# Mutating a minibinder against a glycosyltransferase 2-like protein

The target is a glycosyltransferase 2-like domain-containing protein.

Target sequence: MPITVSVVVAVHNEEGSCVQVARELEAVFNDGLGQDAYELIFVDDMSSDNTLSILTDLRTSLPNLRVLHHEKNVGKSGGVRTGVMAAKGHIIAMLDGDGQNPAADVLNVAKRLLEAGPDIGLVAGERRRRQDTSSKKWASRWANGIRKKMLNDGSDDTGCGIKAIRREVFLRLPYFDNMHRYIPALVNREGYGSLFEPVDDRPRTTGQSKYTNIGRLWVALSDLPGVMWLNRRYRHPGNTTEV

Starting binder: DEEEEEEEEQEELVDTFIQALKYLKKGDYEKARELGEYILRRAMKYAGENEDFEYLILFALMVFRMVLINQQ

This is the structural model for those sequences.
Amino acid sequence: MPITVSVVVAVHNEEGSCVQVARELEAVFNDGLGQDAYELIFVDDMSSDNTLSILTDLRTSLPNLRVLHHEKNVGKSGGVRTGVMAAKGHIIAMLDGDGQNPAADVLNVAKRLLEAGPDIGLVAGERRRRQDTSSKKWASRWANGIRKKMLNDGSDDTGCGIKAIRREVFLRLPYFDNMHRYIPALVNREGYGSLFEPVDDRPRTTGQSKYTNIGRLWVALSDLPGVMWLNRRYRHPGNTTEV
Amino acid sequence: DEEEEEEEEQEELVDTFIQALKYLKKGDYEKARELGEYILRRAMKYAGENEDFEYLILFALMVFRMVLINQQ
Repeated sequence: MPITVSVVVAVHNEEGSCVQVARELEAVFNDGLGQDAYELIFVDDMSSDNTLSILTDLRTSLPNLRVLHHEKNVGKSGGVRTGVMAAKGHIIAMLDGDGQNPAADVLNVAKRLLEAGPDIGLVAGERRRRQDTSSKKWASRWANGIRKKMLNDGSDDTGCGIKAIRREVFLRLPYFDNMHRYIPALVNREGYGSLFEPVDDRPRTTGQSKYTNIGRLWVALSDLPGVMWLNRRYRHPGNTTEV
Repeated sequence: DEEEEEEEEQEELVDTFIQALKYLKKGDYEKARELGEYILRRAMKYAGENEDFEYLILFALMVFRMVLINQQ
């Protein structure tokens, strides 16, 4: 049976979560798709902790696990791209490697894309209820609103890491650092539709934001001019026939 | 109070940036540039003193970049 879904997880210094993430994905995808229908691709983006060695050892007990290693740190978008390039499945499912994304939601977006017609290139998660209600989170809401209005991408939550995308669609997208924040806009630019699935958000287990409110807004919007430029430069050829 | 005054000015400058984006979308690049200049002038008063005003300088530069890109 050919592999249908490749689950791609880019990790950098996730020694505390990577086993949990991998085992939860295994349990959920074995039950939901069957052992022969999926693979798990963890891309180690030059971790300095024990992430790589832990994942390497984990391969002996997780037959569907593949581990790729970067010699240079390139960030989340580059890690995801490496996994997509190596993927055998025609559906790519993505999540963050920090344990906040429930594996069941990842399966659900992958299954929804499997059931969708070919004109749908993306199923993206949208967190049903944000667990942070403090005023310090207004920057994310503003950034999403601005992005949606300026790019007409249909997304209410581009920061959600849970997505399923057709491999061939992903490979058409322009690659640039942090392009993962703009996937719905880039998919729309390529002429594909997107669906949005309510997902859950588990509490953070580590870390406070190091950014001020305006700093978070900057991080969210710094590439917006480039994506706007890309959209303006696209010319649609219509249908193409080989004569 | 100095902290309250700074927060009010920061909010004003974020609103100005949002307005500049609206002009950029409409193709009114001269008005967008004027708003970017306003943000830059006001944020520069606090340069080196408050990280949020330094980010506002970066937003002003973003407006200028978007104007230049779209005029070509």

Every structure and outcome here is a computed prediction, and none rests on a binding measurement.

## 1. Asp15Leu/Tyr55Gln

Asp15, on binder helix 1, only grazes the target's Trp142, while Tyr55, on helix 3, lies against target Ile214, Gly215 and Trp218. Predicted binding is weaker, so the starting design remains the incumbent. The candidate cannot be placed reliably on the target. Losing the tyrosine ring from a hydrophobic patch is a plausible cause, though the two mutations are not separated.

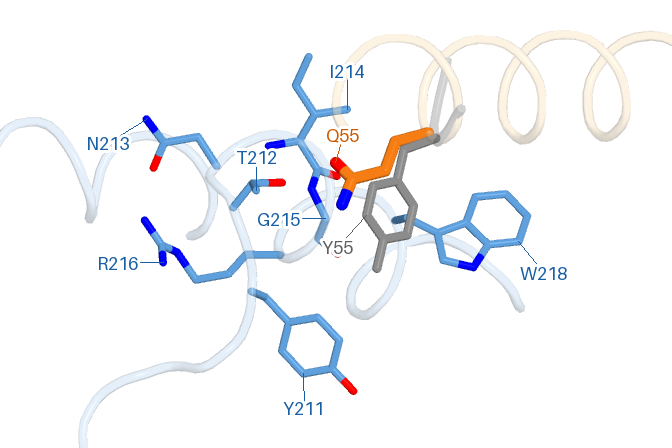
Tyr55Gln, laid onto the earlier pose near target Ile214, Gly215 and Trp218, with the old side chain gray, the new one orange and target residues blue. The close-ups each come from a single predicted structure, whose polar contacts are dashed; the text counts only contacts that most of the models share.

## 2. Lys22Leu/Asn70Phe

Lys22 on helix 1 has no lasting target contact, and Asn70, near the end of helix 3, hydrogen-bonds to target Arg232. This candidate is expected to be a stronger binder and becomes the incumbent. Leu22 meets target Lys149 and Met150. Phe70 covers target Met228, Trp229 and Arg232, with a backbone hydrogen bond to that arginine, and binder Glu51 now reaches target Thr212. Either substitution may help by burying more nonpolar surface.

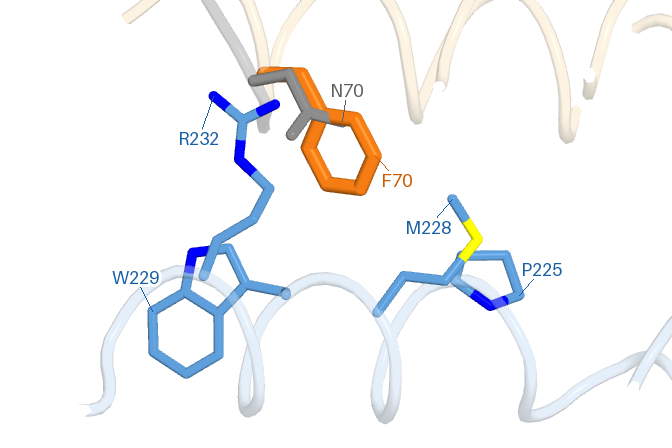
Asn70Phe beside target Pro225, Met228, Trp229 and Arg232.

## 3. Glu7Asp/Glu11Tyr/Tyr29Gly

On helix 1, Glu7 forms a salt bridge with target Lys136 and Glu11 has no regular partner. Tyr29 on helix 2 hydrogen-bonds to target Arg232. The candidate is inferior by the score and is dropped. Tyr11 finds target Trp138, but both polar links vanish, as does binder Glu51's contact with target Thr212. Those losses probably outweigh the gain, and glycine may also loosen helix 2.

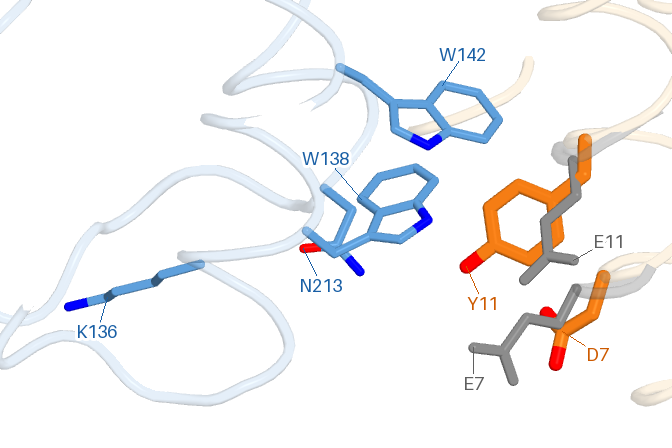
Glu11Tyr and Glu7Asp with target Lys136, Trp138 and Trp142.

## 4. Glu51Arg/Tyr55Gln

Both positions are on helix 3, where Glu51 touches target Thr212 and Tyr55 spans target Ile214, Gly215 and Trp218. Predicted binding is far weaker, and the incumbent stays. No dependable pose emerges. Both candidates carrying Gln55 behave this way, which suggests that a flexible amide substitutes poorly for the broad ring, although Arg51 may add its own penalty.

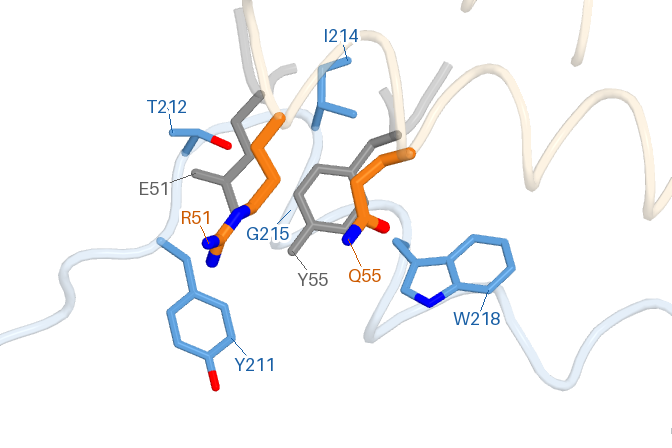
Tyr55Gln and Glu51Arg near target Thr212, Ile214 and Trp218.

## 5. Ile18Phe/Asp52Asn

Ile18 on helix 1 rests on target Trp142 and Ile146. Asp52 on helix 3 hydrogen-bonds to target Thr212 and touches Ile214. The score is about level, so neither mutation is kept. Phe18 reaches target Ala143, Ile146, Leu217 and Leu221, while Asn52 retains only Ile214. Elsewhere, binder Gln10 gains target Ile214 and binder Met66 loses target Met228. The extra packing and the lost contacts may roughly cancel.

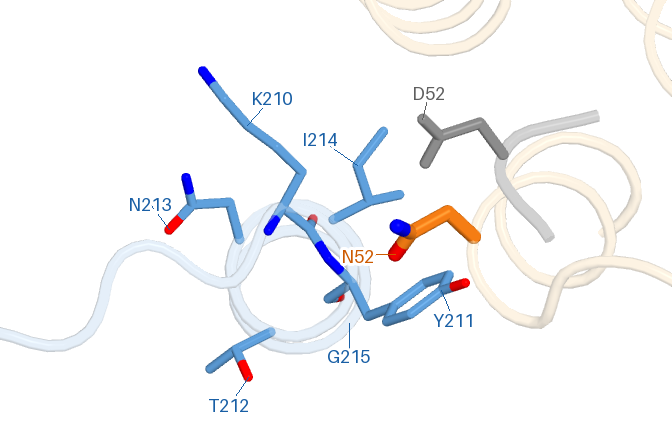
Asp52Asn beside target Thr212, Asn213 and Ile214.

## 6. Glu11Asp/Leu58Lys

Glu11 makes no persistent contact, and Leu58 on helix 3 leans on target Trp218. Predicted binding is essentially unchanged, and the incumbent holds. Asp11 is equally unengaged, while Lys58 still lies against the tryptophan. Lysine's methylene chain can probably stand in for leucine here while leaving its charge exposed to water.

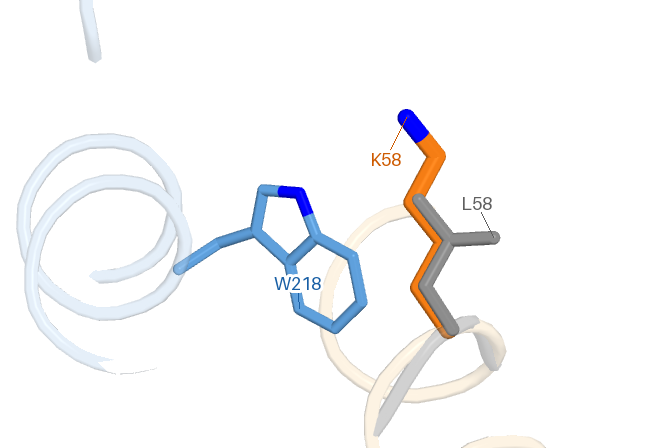
Leu58Lys next to target Trp218.

## 7. Val14Leu/Ile18Thr/Ile69Met

Val14 on helix 1 contacts target Trp138, Trp142 and Leu217, and Ile18 contacts target Trp142 and Ile146. Ile69 on helix 3 just brushes target Trp229. The candidate is superior by the score, and all three mutations carry forward. Leu14 adds target Ile214 to valine's partners, Met69 settles onto Trp229, and Thr18 keeps only a faint touch. Longer nonpolar side chains at 14 and 69 plausibly close gaps, though no single mutation can be credited.

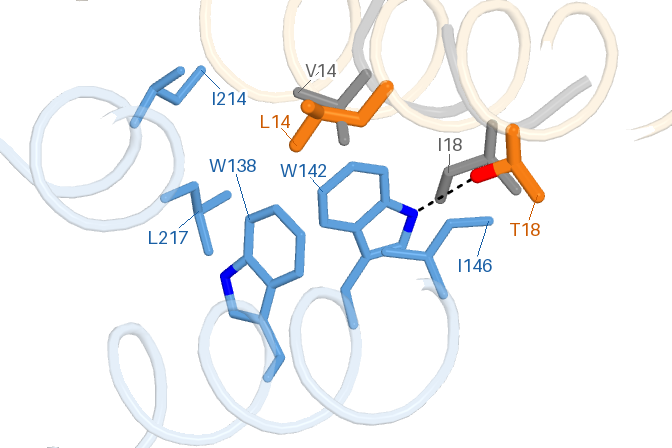
Val14Leu and Ile18Thr among target Trp138, Trp142, Ile146, Ile214 and Leu217.

## 8. Leu14Pro/Phe59Ala

Leu14 sits among target Trp138, Trp142, Ile214 and Leu217. Phe59 on helix 3 presses against target Ile214, Leu217, Trp218 and Leu221. This is expected to be a much weaker binder and is discarded. Its placement on the target is uncertain. Proline disrupts helical hydrogen bonding and alanine removes a central aromatic ring, so either could undermine the hydrophobic middle of the interface.

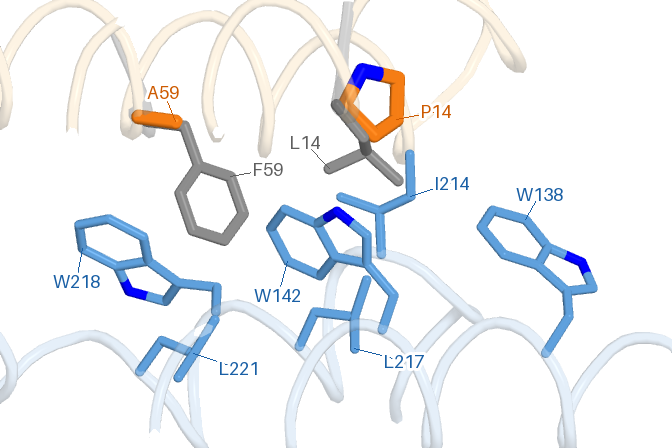
Leu14Pro and Phe59Ala, laid onto the earlier pose, with target Trp138, Trp142, Ile214, Leu217, Trp218 and Leu221.

## 9. Leu21Tyr/Leu22Met

These helix 1 leucines both touch target Met150, and Leu22 also touches target Lys149. Predicted binding hardly moves, leaving the incumbent in place. Tyr21 spreads over target Ile146, Lys149, Met150 and Met228, but Met22 only skims Lys149. Other contacts reshuffle: binder Phe59 gains target Trp142, for example, while binder Lys25 loses its hydrogen bond to the target backbone. This looks like an even trade.

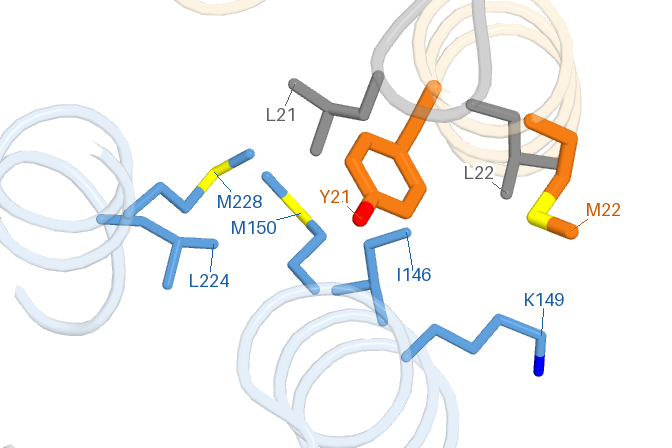
Leu21Tyr and Leu22Met with target Ile146, Lys149, Met150 and Met228.

## 10. Tyr29Glu/Leu58Phe

Tyr29 hydrogen-bonds to target Arg232, and Leu58 contacts target Trp218. The pair is inferior by the score and is not adopted. Glu29 forms a salt bridge with the arginine, and Phe58 stays against the tryptophan. Both interactions look chemically reasonable, so the contacts do not explain the decline.

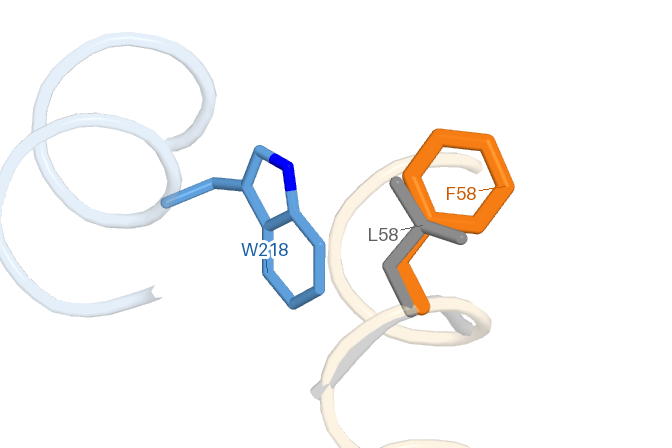
Leu58Phe beside target Trp218.

## 11. Leu22Lys/Lys25Met/Asp52Asn

Leu22 lies on target Lys149 and Met150, and Lys25, a helical turn along, hydrogen-bonds to the backbone of target Lys149. Asp52 hydrogen-bonds to target Thr212 and the Ile214 backbone. The candidate roughly ties with the incumbent, which is retained. Lys22 makes little contact, Met25 rests on Met150, and Asn52 keeps the Ile214 bond without Thr212. Binder Met69 gains target Pro225, while binder Phe70 loses its backbone bond to target Arg232. New nonpolar contacts may offset the losses.

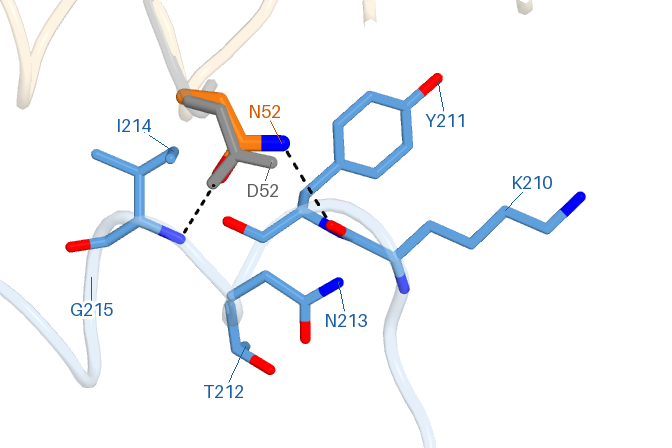
Asp52Asn alongside the target stretch from Lys210 to Gly215.

## 12. Leu56Gly/Met69Ile

On helix 3, Leu56 abuts target Ile214 and Met69 abuts target Trp229. Predicted binding is much weaker, and the candidate is set aside without a trustworthy pose. Earlier incumbents dock with Ile69, so glycine is the likelier culprit. It removes a hydrophobic side chain and adds flexibility within a helix that supplies much of the interface.

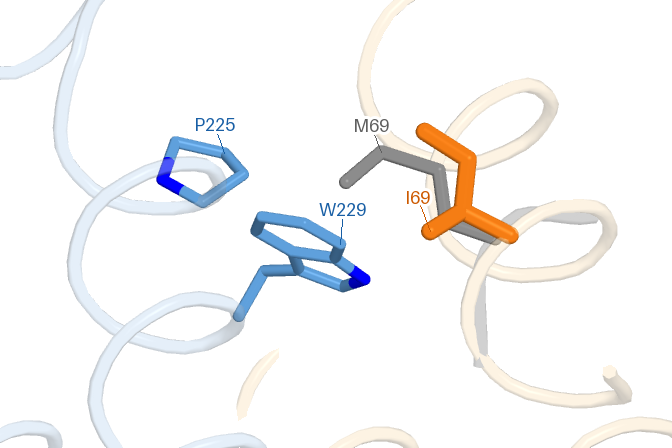
Met69Ile near target Pro225 and Trp229.

## 13. Glu51Tyr/Asp52Leu/Tyr55Trp

Glu51 touches target Thr212, Asp52 hydrogen-bonds to that threonine and the target's Ile214 backbone, and Tyr55 covers target Ile214, Gly215 and Trp218. By the score this candidate is far inferior, so the incumbent continues. No convincing binding arrangement is found. Leucine cannot make aspartate's side-chain hydrogen bonds, and the larger aromatics may crowd the spot where the target's loop enters a helix.

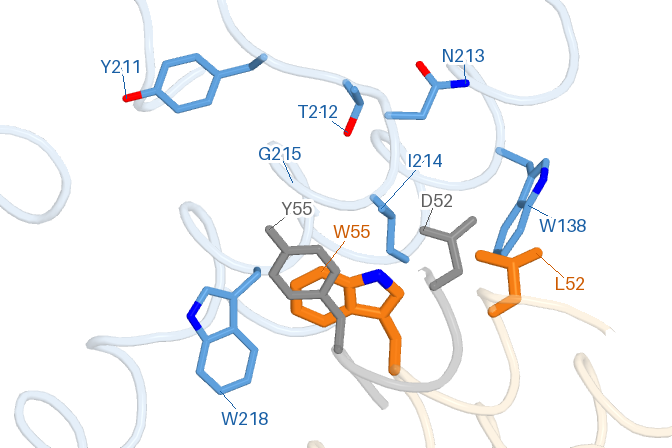
Tyr55Trp and Asp52Leu with target Thr212, Ile214, Gly215 and Trp218.

## 14. Leu56Phe/Leu58Lys

Leu56 contacts target Ile214, and Leu58 contacts target Trp218. Predicted binding is stronger, making this the new incumbent. Phe56 and Lys58 keep the same partners, and binder Lys25 now reaches target Met228. Since Lys58 makes no evident difference in candidate 6, a fuller fit of Phe56 against the isoleucine is the likelier explanation, although the surrounding sequences differ.

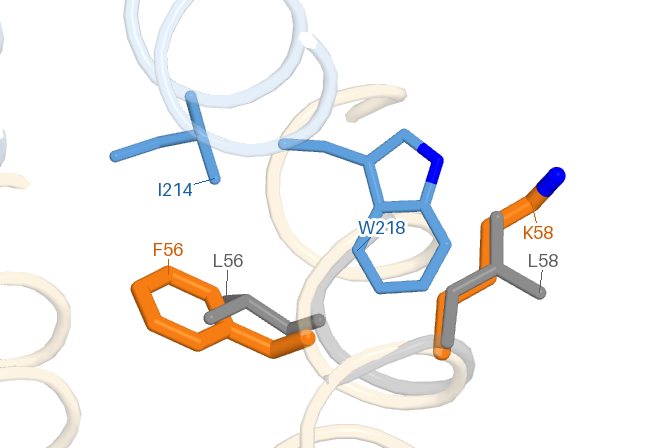
Leu56Phe and Leu58Lys with target Ile214 and Trp218.

## 15. Asp52Trp/Phe59Thr

Asp52 bonds to target Thr212 and the Ile214 backbone, while Phe59 nests among target Ile214, Leu217, Trp218 and Leu221. The result is expected to be a far weaker binder and is rejected. Trp52 touches target Lys136, Trp138, Ile214 and Leu217 but lacks the hydrogen bonds, and Thr59 retains only Trp218. Binder Gln10 and Phe56 also leave target Ile214. Added bulk at 52 apparently cannot make up for the lost polar bonds and central ring.

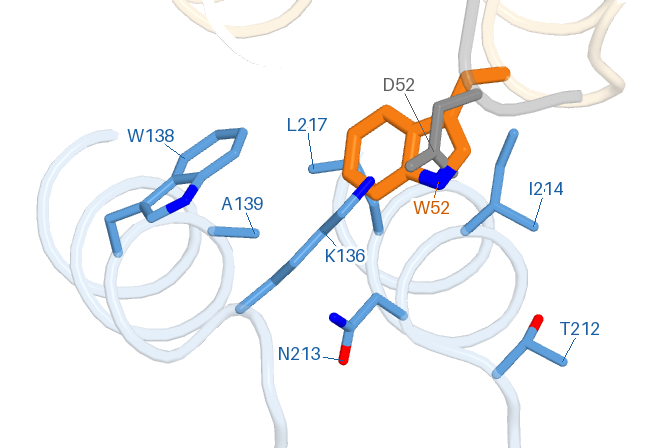
Asp52Trp among target Lys136, Trp138, Thr212, Ile214 and Leu217.

## 16. Leu24Ile/Met66Ala

Leu24 on helix 1 has a glancing contact with target Arg232, and Met66 on helix 3 lies against target Pro225 and Met228. The candidate is superior by the score and takes over as incumbent. Ile24 has no consistent target partner, Ala66 keeps only Pro225, and binder Leu21 gains target Met228. A small, helix-favoring alanine may let the surfaces settle closer, though Ile24 could contribute through the binder's own packing.

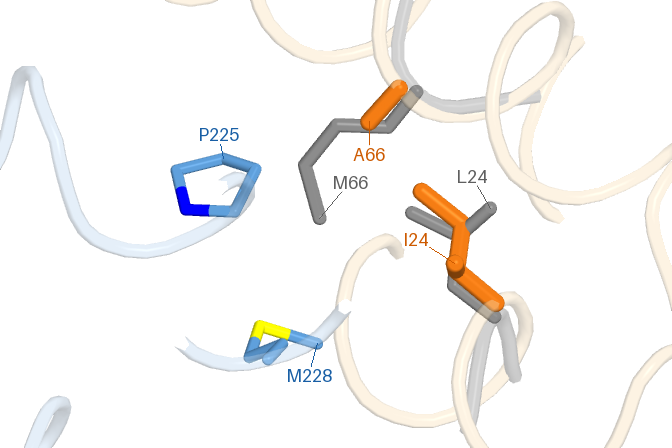
Met66Ala and Leu24Ile with target Pro225 and Met228.

## 17. Asp15Gln/Gly48Asp

In the incumbent, Asp15 rests on target Trp142, while Gly48 on helix 2 has no stable target contact. Predicted binding is far weaker, and neither mutation is kept. The binder shifts, with Asp48 forming a salt bridge to target Arg232 and Gln15 left disengaged. Binder Gln10 loses target Ile214, and binder Glu11 loses target Trp138 and Trp142. The new ion pair probably cannot repay the loss of these helix 1 contacts.

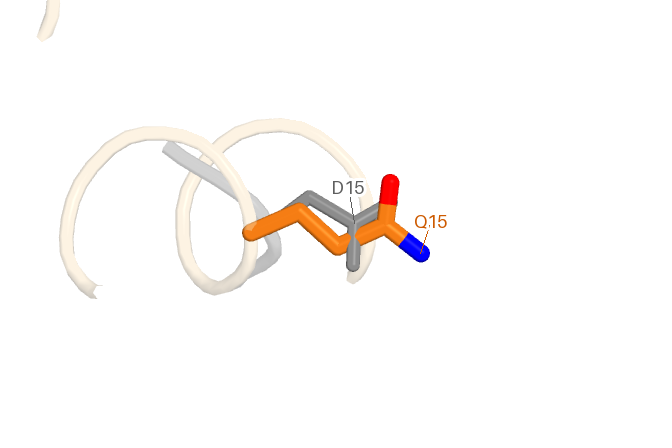
Asp15Gln, with the old binder laid onto the new pose and no target residue near enough to draw.

## 18. Gln10Met/Lys58Pro

Gln10 on helix 1 touches target Ile214, and Lys58 lies along target Trp218. This candidate is expected to be a weaker binder, so the incumbent stands. Met10 and Pro58 keep those same partners, so the contacts offer no explanation. Strain from a proline within helix 3 is a reasonable guess.

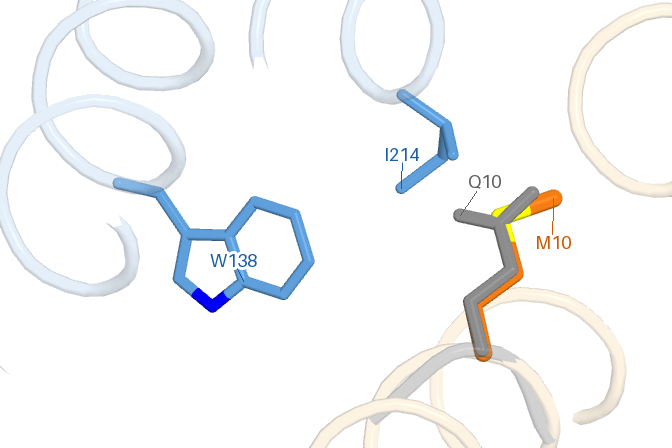
Gln10Met near target Trp138 and Ile214.

## The final design and what the target wants

Candidate 16 is the best overall, with a confidently modelled interface and far stronger predicted binding than the starting design. It carries Val14Leu/Ile18Thr/Lys22Leu/Leu24Ile/Leu56Phe/Leu58Lys/Met66Ala/Ile69Met/Asn70Phe.

Final binder: DEEEEEEEEQEELLDTFTQALLYIKKGDYEKARELGEYILRRAMKYAGENEDFEYFIKFALMVFRAVLMFQQ

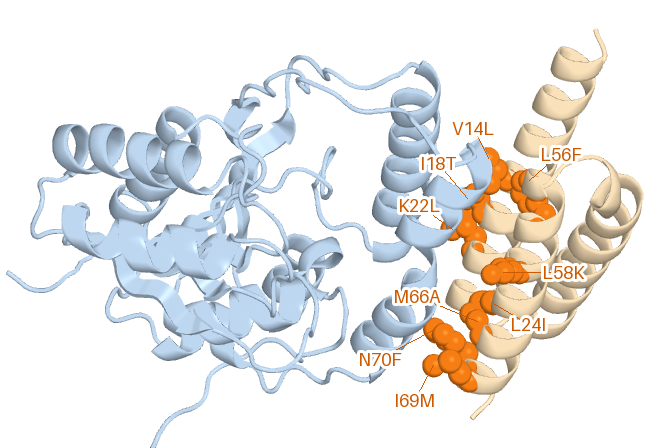
The final complex, with the target pale blue, the binder pale orange and side chains that differ from the start as orange spheres.

The predictions favor a broad hydrophobic face built from binder helices 1 and 3. At its center, Leu14 and the aromatic Tyr55, Phe56 and Phe59 together cover target Trp138, Trp142, Ile214, Leu217, Trp218 and Leu221. Binder Leu21 and Leu22 extend the face to target Met150, while the long Met69 and aromatic Phe70 reach target Trp229. Alanine suffices at binder position 66, opposite target Pro225, and position 58 accepts leucine or lysine.

Around that face, the favored design keeps hydrogen bonds from binder Asp52 to target Thr212 and the Ile214 backbone, from binder Tyr29 to target Arg232, from binder Glu11 to target Trp138, and from binder Lys25 to the target's Met150 backbone. Position 52 appears to suit a small polar side chain, with asparagine tolerated.

The predictions disfavor candidates that put proline or glycine into the helices, remove the rings at 55 or 59, place bulky hydrophobic residues at 52, or replace Asp15 or Tyr29. A new salt bridge or wider packing does not by itself ensure stronger predicted binding. Because the mutations come in groups, each of these preferences for a single position remains an inference.